The antibody in this series covered a patch of short helices and loops on a bacterial DNA repair protein, methylated-DNA--[protein]-cysteine S-methyltransferase. Aromatic and other nonpolar side chains lay there alongside polar and positively charged ones. Every structure and binding outcome below came from prediction, and none was measured.

Target: MTEKPEKRNFFQDVYEVVEQIPAGRVTSYGAIASYLGSKGSARMVGWALIASHPAIKIPAHRVVNRIGMLTGSQHFDSPNAMQERLEQEGVKVENNQVVDFQKLFWDPAKELL

Starting antibody Fv: VH: EVQLVQSGAEVKKPGSSVKVSCKASGYTFASYFLSWVRQAPGQGLEWMGVIYPAADYPNYAQKFQGRVTITADESTSTAYMELSSLRSEDTAVYYCARLELDENEDKDYWGQGTLVTVSS VL: NFMLTQPHSVSESPGKTVTISCTRSSGGIHLADVQWYQQRPGSAPTTVIYENNKRASGVPDRFSGSIDSSSNSASLTISGLKTEDEADYYCQSHDELTPHDVFGGGTKLTVL

Folding the sequences together gives this model.
């Protein structure tokens, strides 16, 4: 009996990248999409993360939009959960946006060489 | 070259269902999102939903939630859109489209369209 | 979760310039890419502008796209208008976090 090789899956690739974001750092949906070779767009990274929340424990709270806004916050357990998780890791959030976003930015294309 | 070829026109009675096929060629079918868009006569484009074939994950516009089912068969590189409980307002041309671009692409790809007529 | 509003029709004379607007009701126009499609009767839509301001292959340089964050809108501008530009034009954008695509209502361009 032979099993087929496991199918490559963009969603699984997203989850693997997100698992590697260090505490205290953030990245963007677009940076993940670009790192994965444009097989999906930023919105498809977002979709993969929304699909993962009930079943997979990954640090989705560390993924924000390209200007550092917590646009995914409504998909967490409570309205403030995403911000609270970031703040517990030393990431300051004001007006739904990561403070010092550029300094805290983790680019998978540079960091996962 | 990328091609999306759809099944032929259909005439349906109210209350029935229609299933439109979309056969893809010229790219890795499973690796790209495939969307369904319809256009009623004289009207604009209306997004219905999308599927990522590799993950078998569809997503539907709220308007069609509960009536639309989008599926994909990787072995034949074919997507399907089934719309149930048809009514006259569902008379439209139905398109499949790959609306997602690679780095080296500068256009999306559309099927030729499938006219579905729902007549009472 | 948002709408894209376009004028229902615009008209202009050959050789002139027309601008078609596309206003986003909620969320930021700048946070997702905007595409523009041209559709002639009996045909599927074809891309004229992608990624806000990039022309698709074969599209004349008199077609241009732009976005404006302050008005939360996108624009398609066609200069040196020709009779063959007469068509329906749609803007399209998407939600930032879901695969949800939204089309504008469409604009009929008449070249008189």
């Amino acid at each position: 009996m032979t099993e087929k090789p496991e199918k490559r899956n963009f969603f699984q690739d997203v989850y693997e990248v997100v698992e590697q974001i260090p505490a205290g750092r953030v990245t963007s949906y677009g940076a993940i999409a670009s790192y994965l070779g444009s097989k999906g767009s930023a919105r498809m990274v977002g979709w993969a993360l929304i699909a993962s929340h009930p079943a997979i424990k990954i640090p989705a709270h560390r993924v924000v939009n390209r200007i550092g806004m917590l646009t995914g916050s409504q998909h967490f357990d409570s309205p403030n959960a995403m911000q609270e998780r970031l703040e517990q890791e030393g990431v300051k959030v004001e007006n739904n946006q990561v403070v010092d976003f550029q300094k805290l930015f983790w680019d998978p294309a540079k960091e996962l060489l | 070259e990328v091609q999306l070829v759809q099944s032929g026109a259909e005439v349906k009675k109210p209350g029935s269902s229609v299933k439109v096929s979309c056969k893809a060629s010229g790219y890795t079918f499973a690796s790209y999102f495939l969307s369904w868009v319809r256009q009623a006569p004289g009207q604009g484009l209306e997004w219905m939903g999308v599927i990522y074939p590799a993950a078998d994950y569809p997503n539907y516009a709220q308007k069609f939630q509960g009536r639309v089912t989008i599926t994909a068969d990787e072995s034949t590189s074919t997507a399907y859109m089934e719309l149930s409980s048809l009514r006259s307002e569902d008379t439209a041309v139905y398109y499949c489209a790959r609306l997602e671009l690679d780095e080296n692409e500068d256009k999306d790809y559309w099927g030729q369209g499938t006219l579905v007529t729902v007549s009472s | 979760n948002f709408m894209l509003t376009q004028p229902h029709s615009v008209s202009e004379s050959p050789g002139k310039t027309v601008t078609i607007s596309c206003t986003r009701s909620s969320g930021g126009i700048h946070l997702a890419d905007v595409q523009w499609y041209q559709q002639r009767p009996g045909s599927a839509p074809t891309t004229v502008i992608y990624e806000n301001n990039k022309r698709a292959s074969g599209v004349p340089d008199r077609f241009s796209g732009s976005i404006d964050s302050s008005s939360n809108s996108a624009s398609l501008t066609i200069s040196g208008l020709k009779t063959e530009d007469e068509a329906d034009y749609y803007c399209q954008s998407h939600d930032e976090l879901t695969p949800h695509d939204v089309f504008g209502g469409g604009t009929k361009l008449t070249v008189l």

Numbering is sequential along each chain. Antibody residues are marked VH or VL, and unmarked residues belong to the target.

Round 1 combined Y to K at VH position 52, E to R at VH position 103 and D to T at VL position 101, and was predicted to destabilize the complex. VH Y52 had rested against F10 and hydrogen-bonded to its backbone, while VL D101 had formed a salt bridge with R43. Losing either could have mattered, but the variant could not be placed reliably.

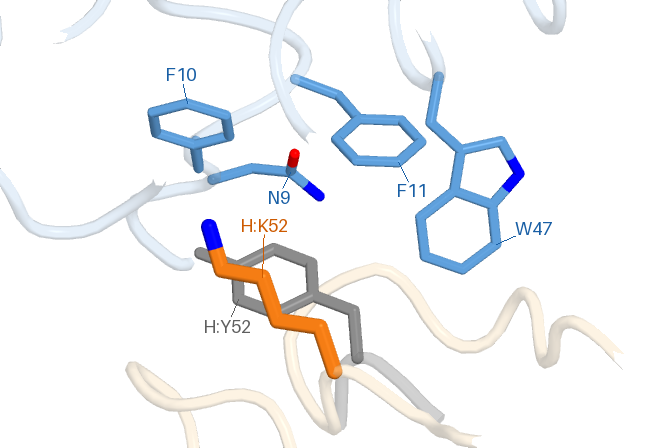
Y to K at VH position 52 near N9, F10, F11 and W47, with the old side chain gray, the new one orange and target residues blue. Only one of the repeated predictions is pictured each time, with dashes for its possible hydrogen bonds; the discussion ignores those that don't recur across predictions.

Round 2 tried Y to V at VH position 52, E to H at VH position 100 and P to I at VL position 99, and predicted stability fell. VL P99 had touched M44 and W47, its backbone bonding to R43. With VH Y52 also gone and no dependable pose, the cause stayed unresolved.

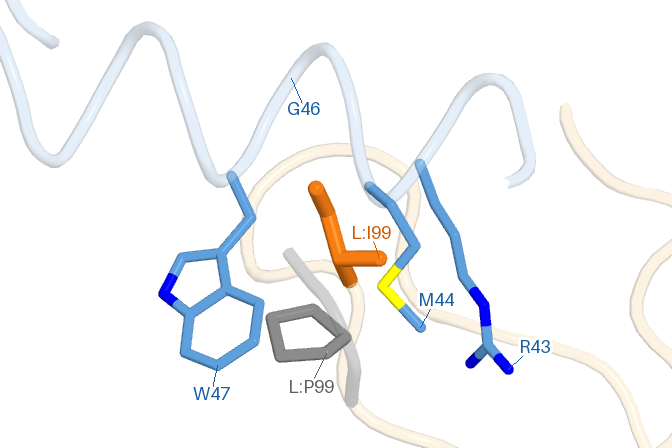
P to I at VL position 99, near R43, M44 and W47.

In round 3, F to H at VH position 33 and E to D at VL position 96 were predicted to destabilize the complex. VH F33 had lain against M44 and W47, and VL E96 against T71. The new pose was uncertain, but a more polar ring and a shorter acid may have fitted those spots poorly.

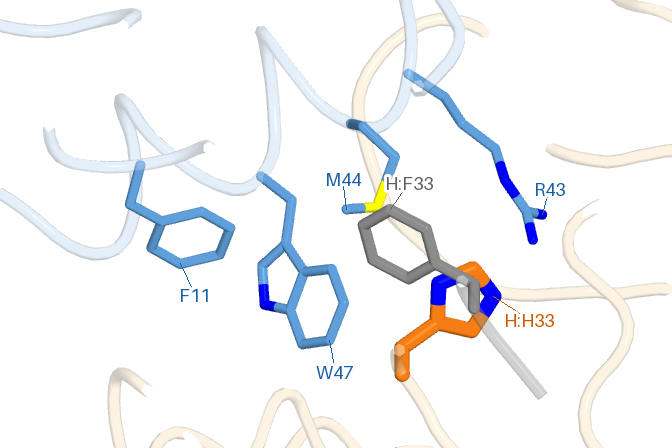
F to H at VH position 33, beside F11, M44 and W47.

Round 4, H to V at VL position 94, lowered predicted stability. The histidine had leaned on R43, which a small branched side chain might not reach. No trustworthy pose emerged to check this.

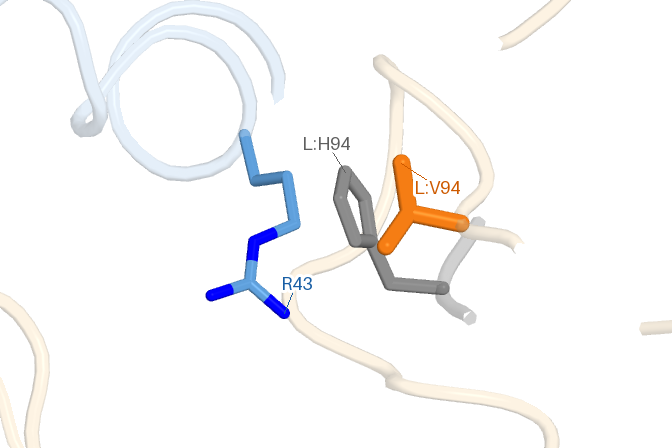
H to V at VL position 94, next to R43.

Round 5 brought Y to A at VH position 52, H to D at VL position 94 and T to W at VL position 98, a set predicted to be destabilizing. It removed the rings contacting F10 and R43 and added bulk where VL T98 had only grazed W47. The resulting arrangement was unclear.

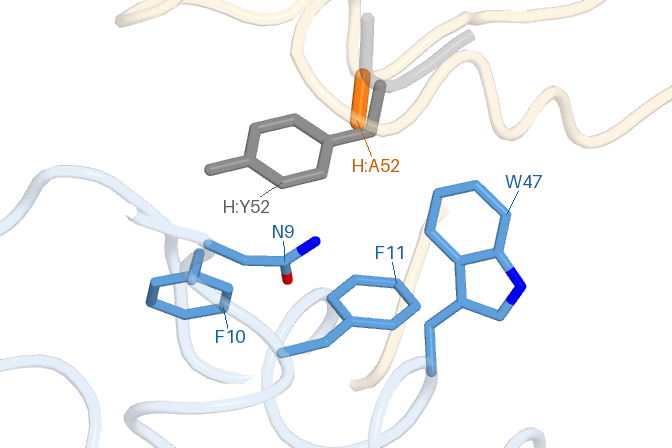
Y to A at VH position 52, near F10, F11 and W47.

V to Y at VH position 50, in round 6, was predicted to destabilize the complex. Valine already met W47, so tyrosine may have crowded it, though the variant had no reliable pose.

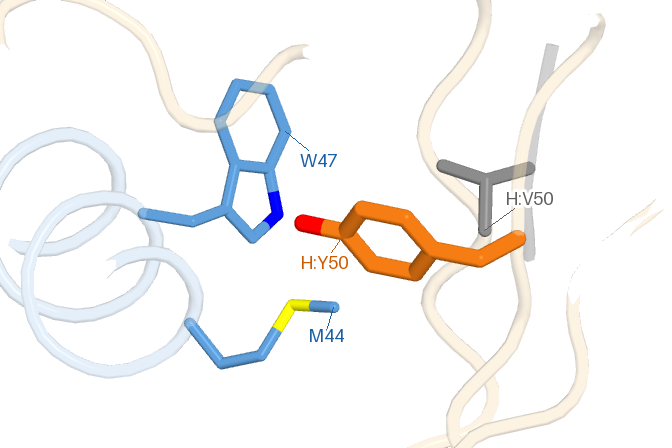
V to Y at VH position 50, beside M44 and W47.

Round 7 paired D to E at VL position 95 with L to E at VL position 97, leaving predicted stability about unchanged. VL E97 kept the contact with T71 and added a hydrogen bond to Q74, while VL position 95 lost a marginal touch on R43. The starting design remained the current lead.

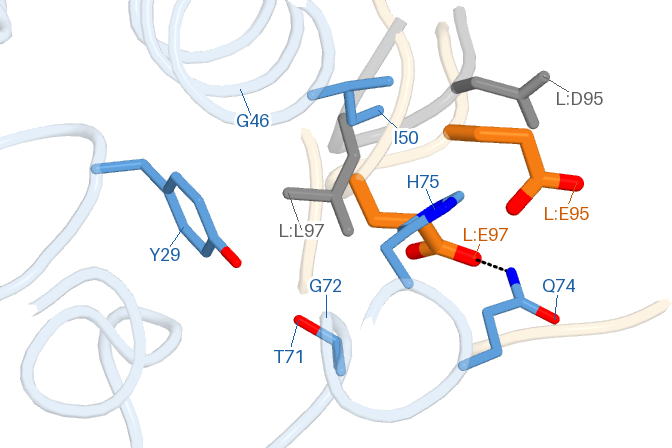
L to E at VL position 97 and D to E at VL position 95, with T71, Q74 and H75.

Round 8, E to R at VH position 100 with D to R at VH position 102, was predicted to stabilize the complex. Neither acid had gripped the target. VH R100 made no lasting contact either, but VH R102 lay along K39, G40 and M44 and hydrogen-bonded to the K39 backbone. The antibody shifted, bringing VH Y52 onto W47, VH A54 onto N9 and the VH L101 backbone into a bond with S41. This reseating may explain the gain, and both substitutions entered the current lead.

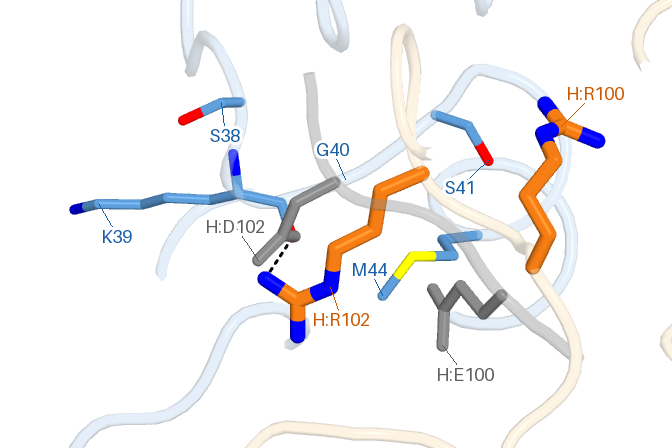
D to R at VH position 102 and E to R at VH position 100, with K39, G40 and M44.

In round 9, Y to M at VH position 52, Y to V at VH position 57 and L to Y at VL position 97 reduced predicted stability. VL Y97 added hydrogen bonds to T71, and VL E96 gained a salt bridge with R66. However, VH M52 lacked the bond to F10, VH V57 no longer reached A51, and VL backbone bonds to R43 disappeared. The losses apparently outweighed the gains.

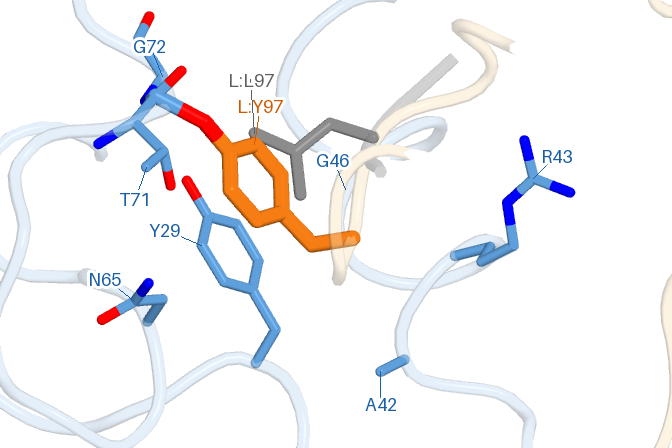
L to Y at VL position 97, among Y29, N65, T71 and G72.

Round 10, Y to F at VH position 57, was predicted to be roughly neutral. Both rings covered W47 and A51, suggesting that the hydroxyl contributed little. VL L97 gained a backbone bond with W47, but the current lead stood.

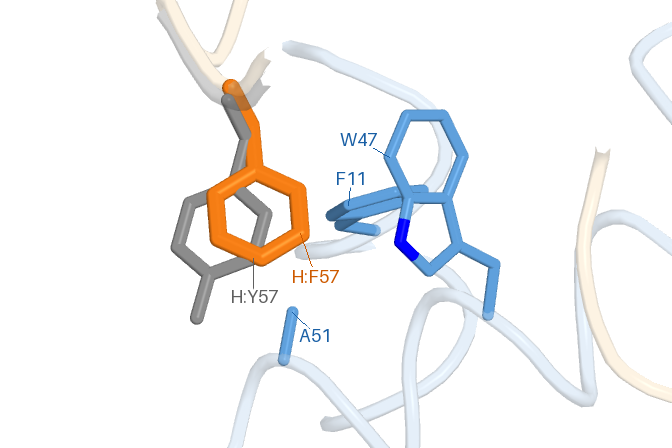
Y to F at VH position 57, near F11, W47 and A51.

Y to L at VH position 52, in round 11, was predicted to destabilize the complex severely. Tyrosine had nestled among N9, F11 and W47 while bonding to the F10 backbone. Leucine offers neither ring nor hydroxyl, which may be why no convincing pose appeared.

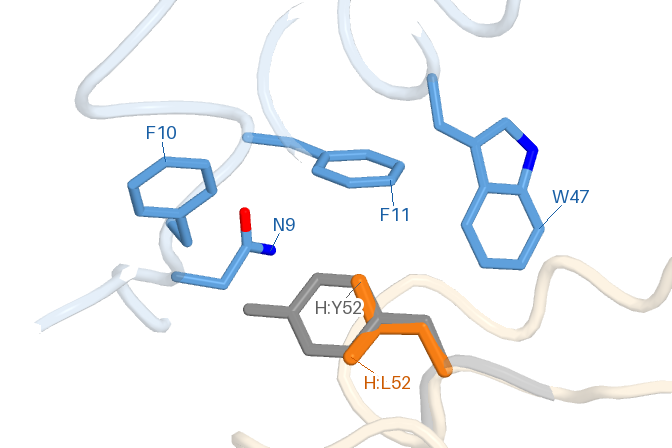
Y to L at VH position 52, with N9, F10, F11 and W47.

Round 12 tried Y to V at VH position 52 alone, and predicted stability dropped. Valine merely brushed M44, apparently too short to replace tyrosine's contacts. VH A54 also left N9, and a new bond from VH R102 to the S38 backbone did not compensate.

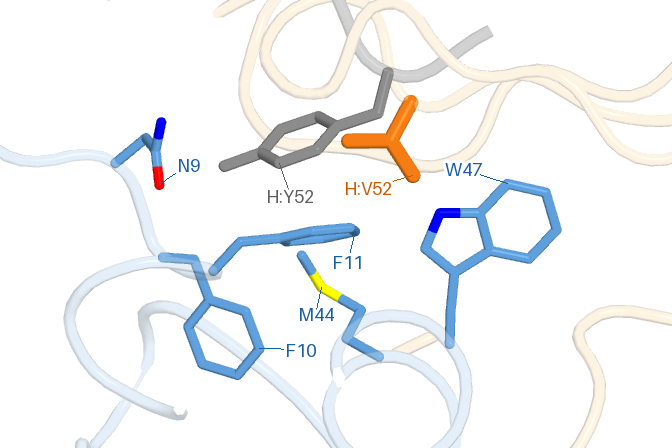
Y to V at VH position 52, with F10, F11, M44 and W47.

Round 13, P to N at VL position 99, was predicted to stabilize the complex greatly. Asparagine kept proline's backbone bond to R43 and its contact with W47, and added hydrogen bonds to both the backbone and side chain of R43. Its amide, able to donate and accept such bonds, probably suited this polar spot. Some contacts elsewhere lapsed, while the VL L97 backbone reached H75. This variant became the current lead.

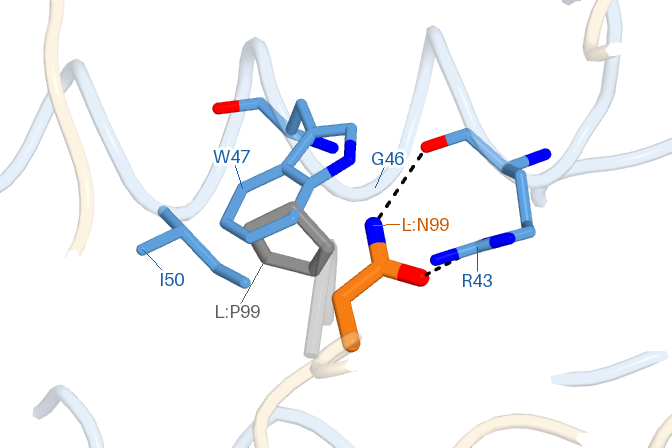
P to N at VL position 99, beside R43, W47 and I50.

Round 14 combined Y to M at VH position 57, N to D at VL position 99 and H to F at VL position 100, with a large predicted destabilization. VH M57 kept A51 but lost F11 and W47. VL D99 gained a salt bridge with R43 and a bond to W47, yet lost the bond to the R43 backbone, presumably because aspartate lacks a side-chain donor. VL F100 found no steady partner. No single substitution could be blamed.

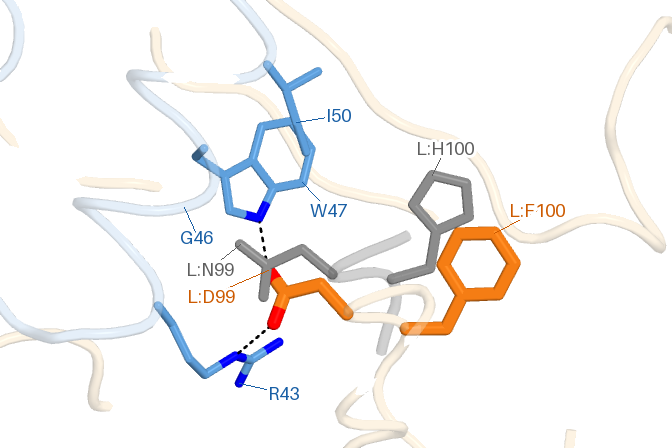
N to D at VL position 99 and H to F at VL position 100, near R43 and W47.

In round 15, Y to F at VH position 57, P to T at VH position 58 and H to G at VL position 30 were predicted to stabilize the complex. VH F57 added I50 to its contacts, VH T58 stayed off the target, and VL G30 preserved a backbone bond to R66. The pose moved: VH F33 reached F10 and VH L99 met M44 and W47, while VH N59 left W47. Since VH F57 alone had been neutral in an earlier lead, the gain may have depended on its companions or the changed background. All three were kept.

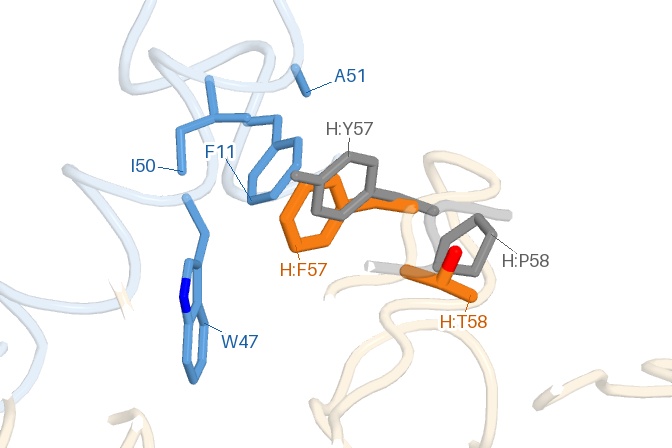
Y to F at VH position 57 and P to T at VH position 58, with F11, W47, I50 and A51.

That design was the best overall, with a confidently modelled interface and a complex predicted to be far more stable than at the start. It carried VH F57, VH T58, VH R100, VH R102, VL G30 and VL N99.

Final design: VH: EVQLVQSGAEVKKPGSSVKVSCKASGYTFASYFLSWVRQAPGQGLEWMGVIYPAADFTNYAQKFQGRVTITADESTSTAYMELSSLRSEDTAVYYCARLRLRENEDKDYWGQGTLVTVSS VL: NFMLTQPHSVSESPGKTVTISCTRSSGGIGLADVQWYQQRPGSAPTTVIYENNKRASGVPDRFSGSIDSSSNSASLTISGLKTEDEADYYCQSHDELTNHDVFGGGTKLTVL

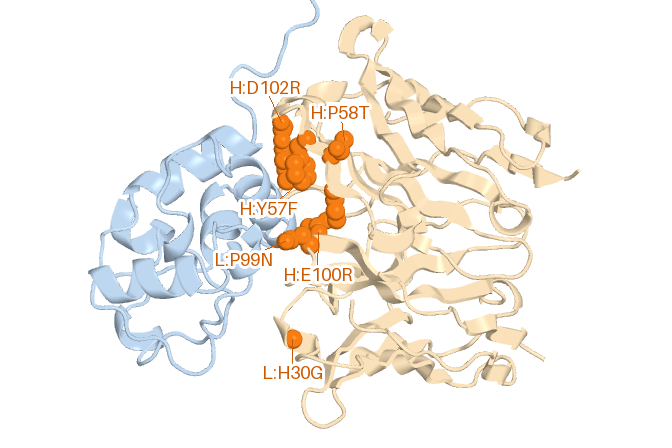
The final complex, with the target pale blue, the antibody pale orange and side chains that differ from the start as orange spheres.

Against this target, the predictions favored a nonpolar cover over F10, F11, M44 and W47: aromatic rings at VH positions 33 and 57, a compact valine at VH position 50, and especially VH Y52, bonded to the F10 backbone. Around R43 they favored keeping VL H94 and the acidic VL D101. Asparagine suited VL position 99, although its final partners had shifted to W47, I50 and H75. Arginines at VH positions 100 and 102 were preferred as a pair, though neither held a steady contact in the final model. The predictions argued against aliphatic replacements for VH Y52, tyrosine's bulk at VH position 50, and trading aromatic packing for extra polar contacts elsewhere.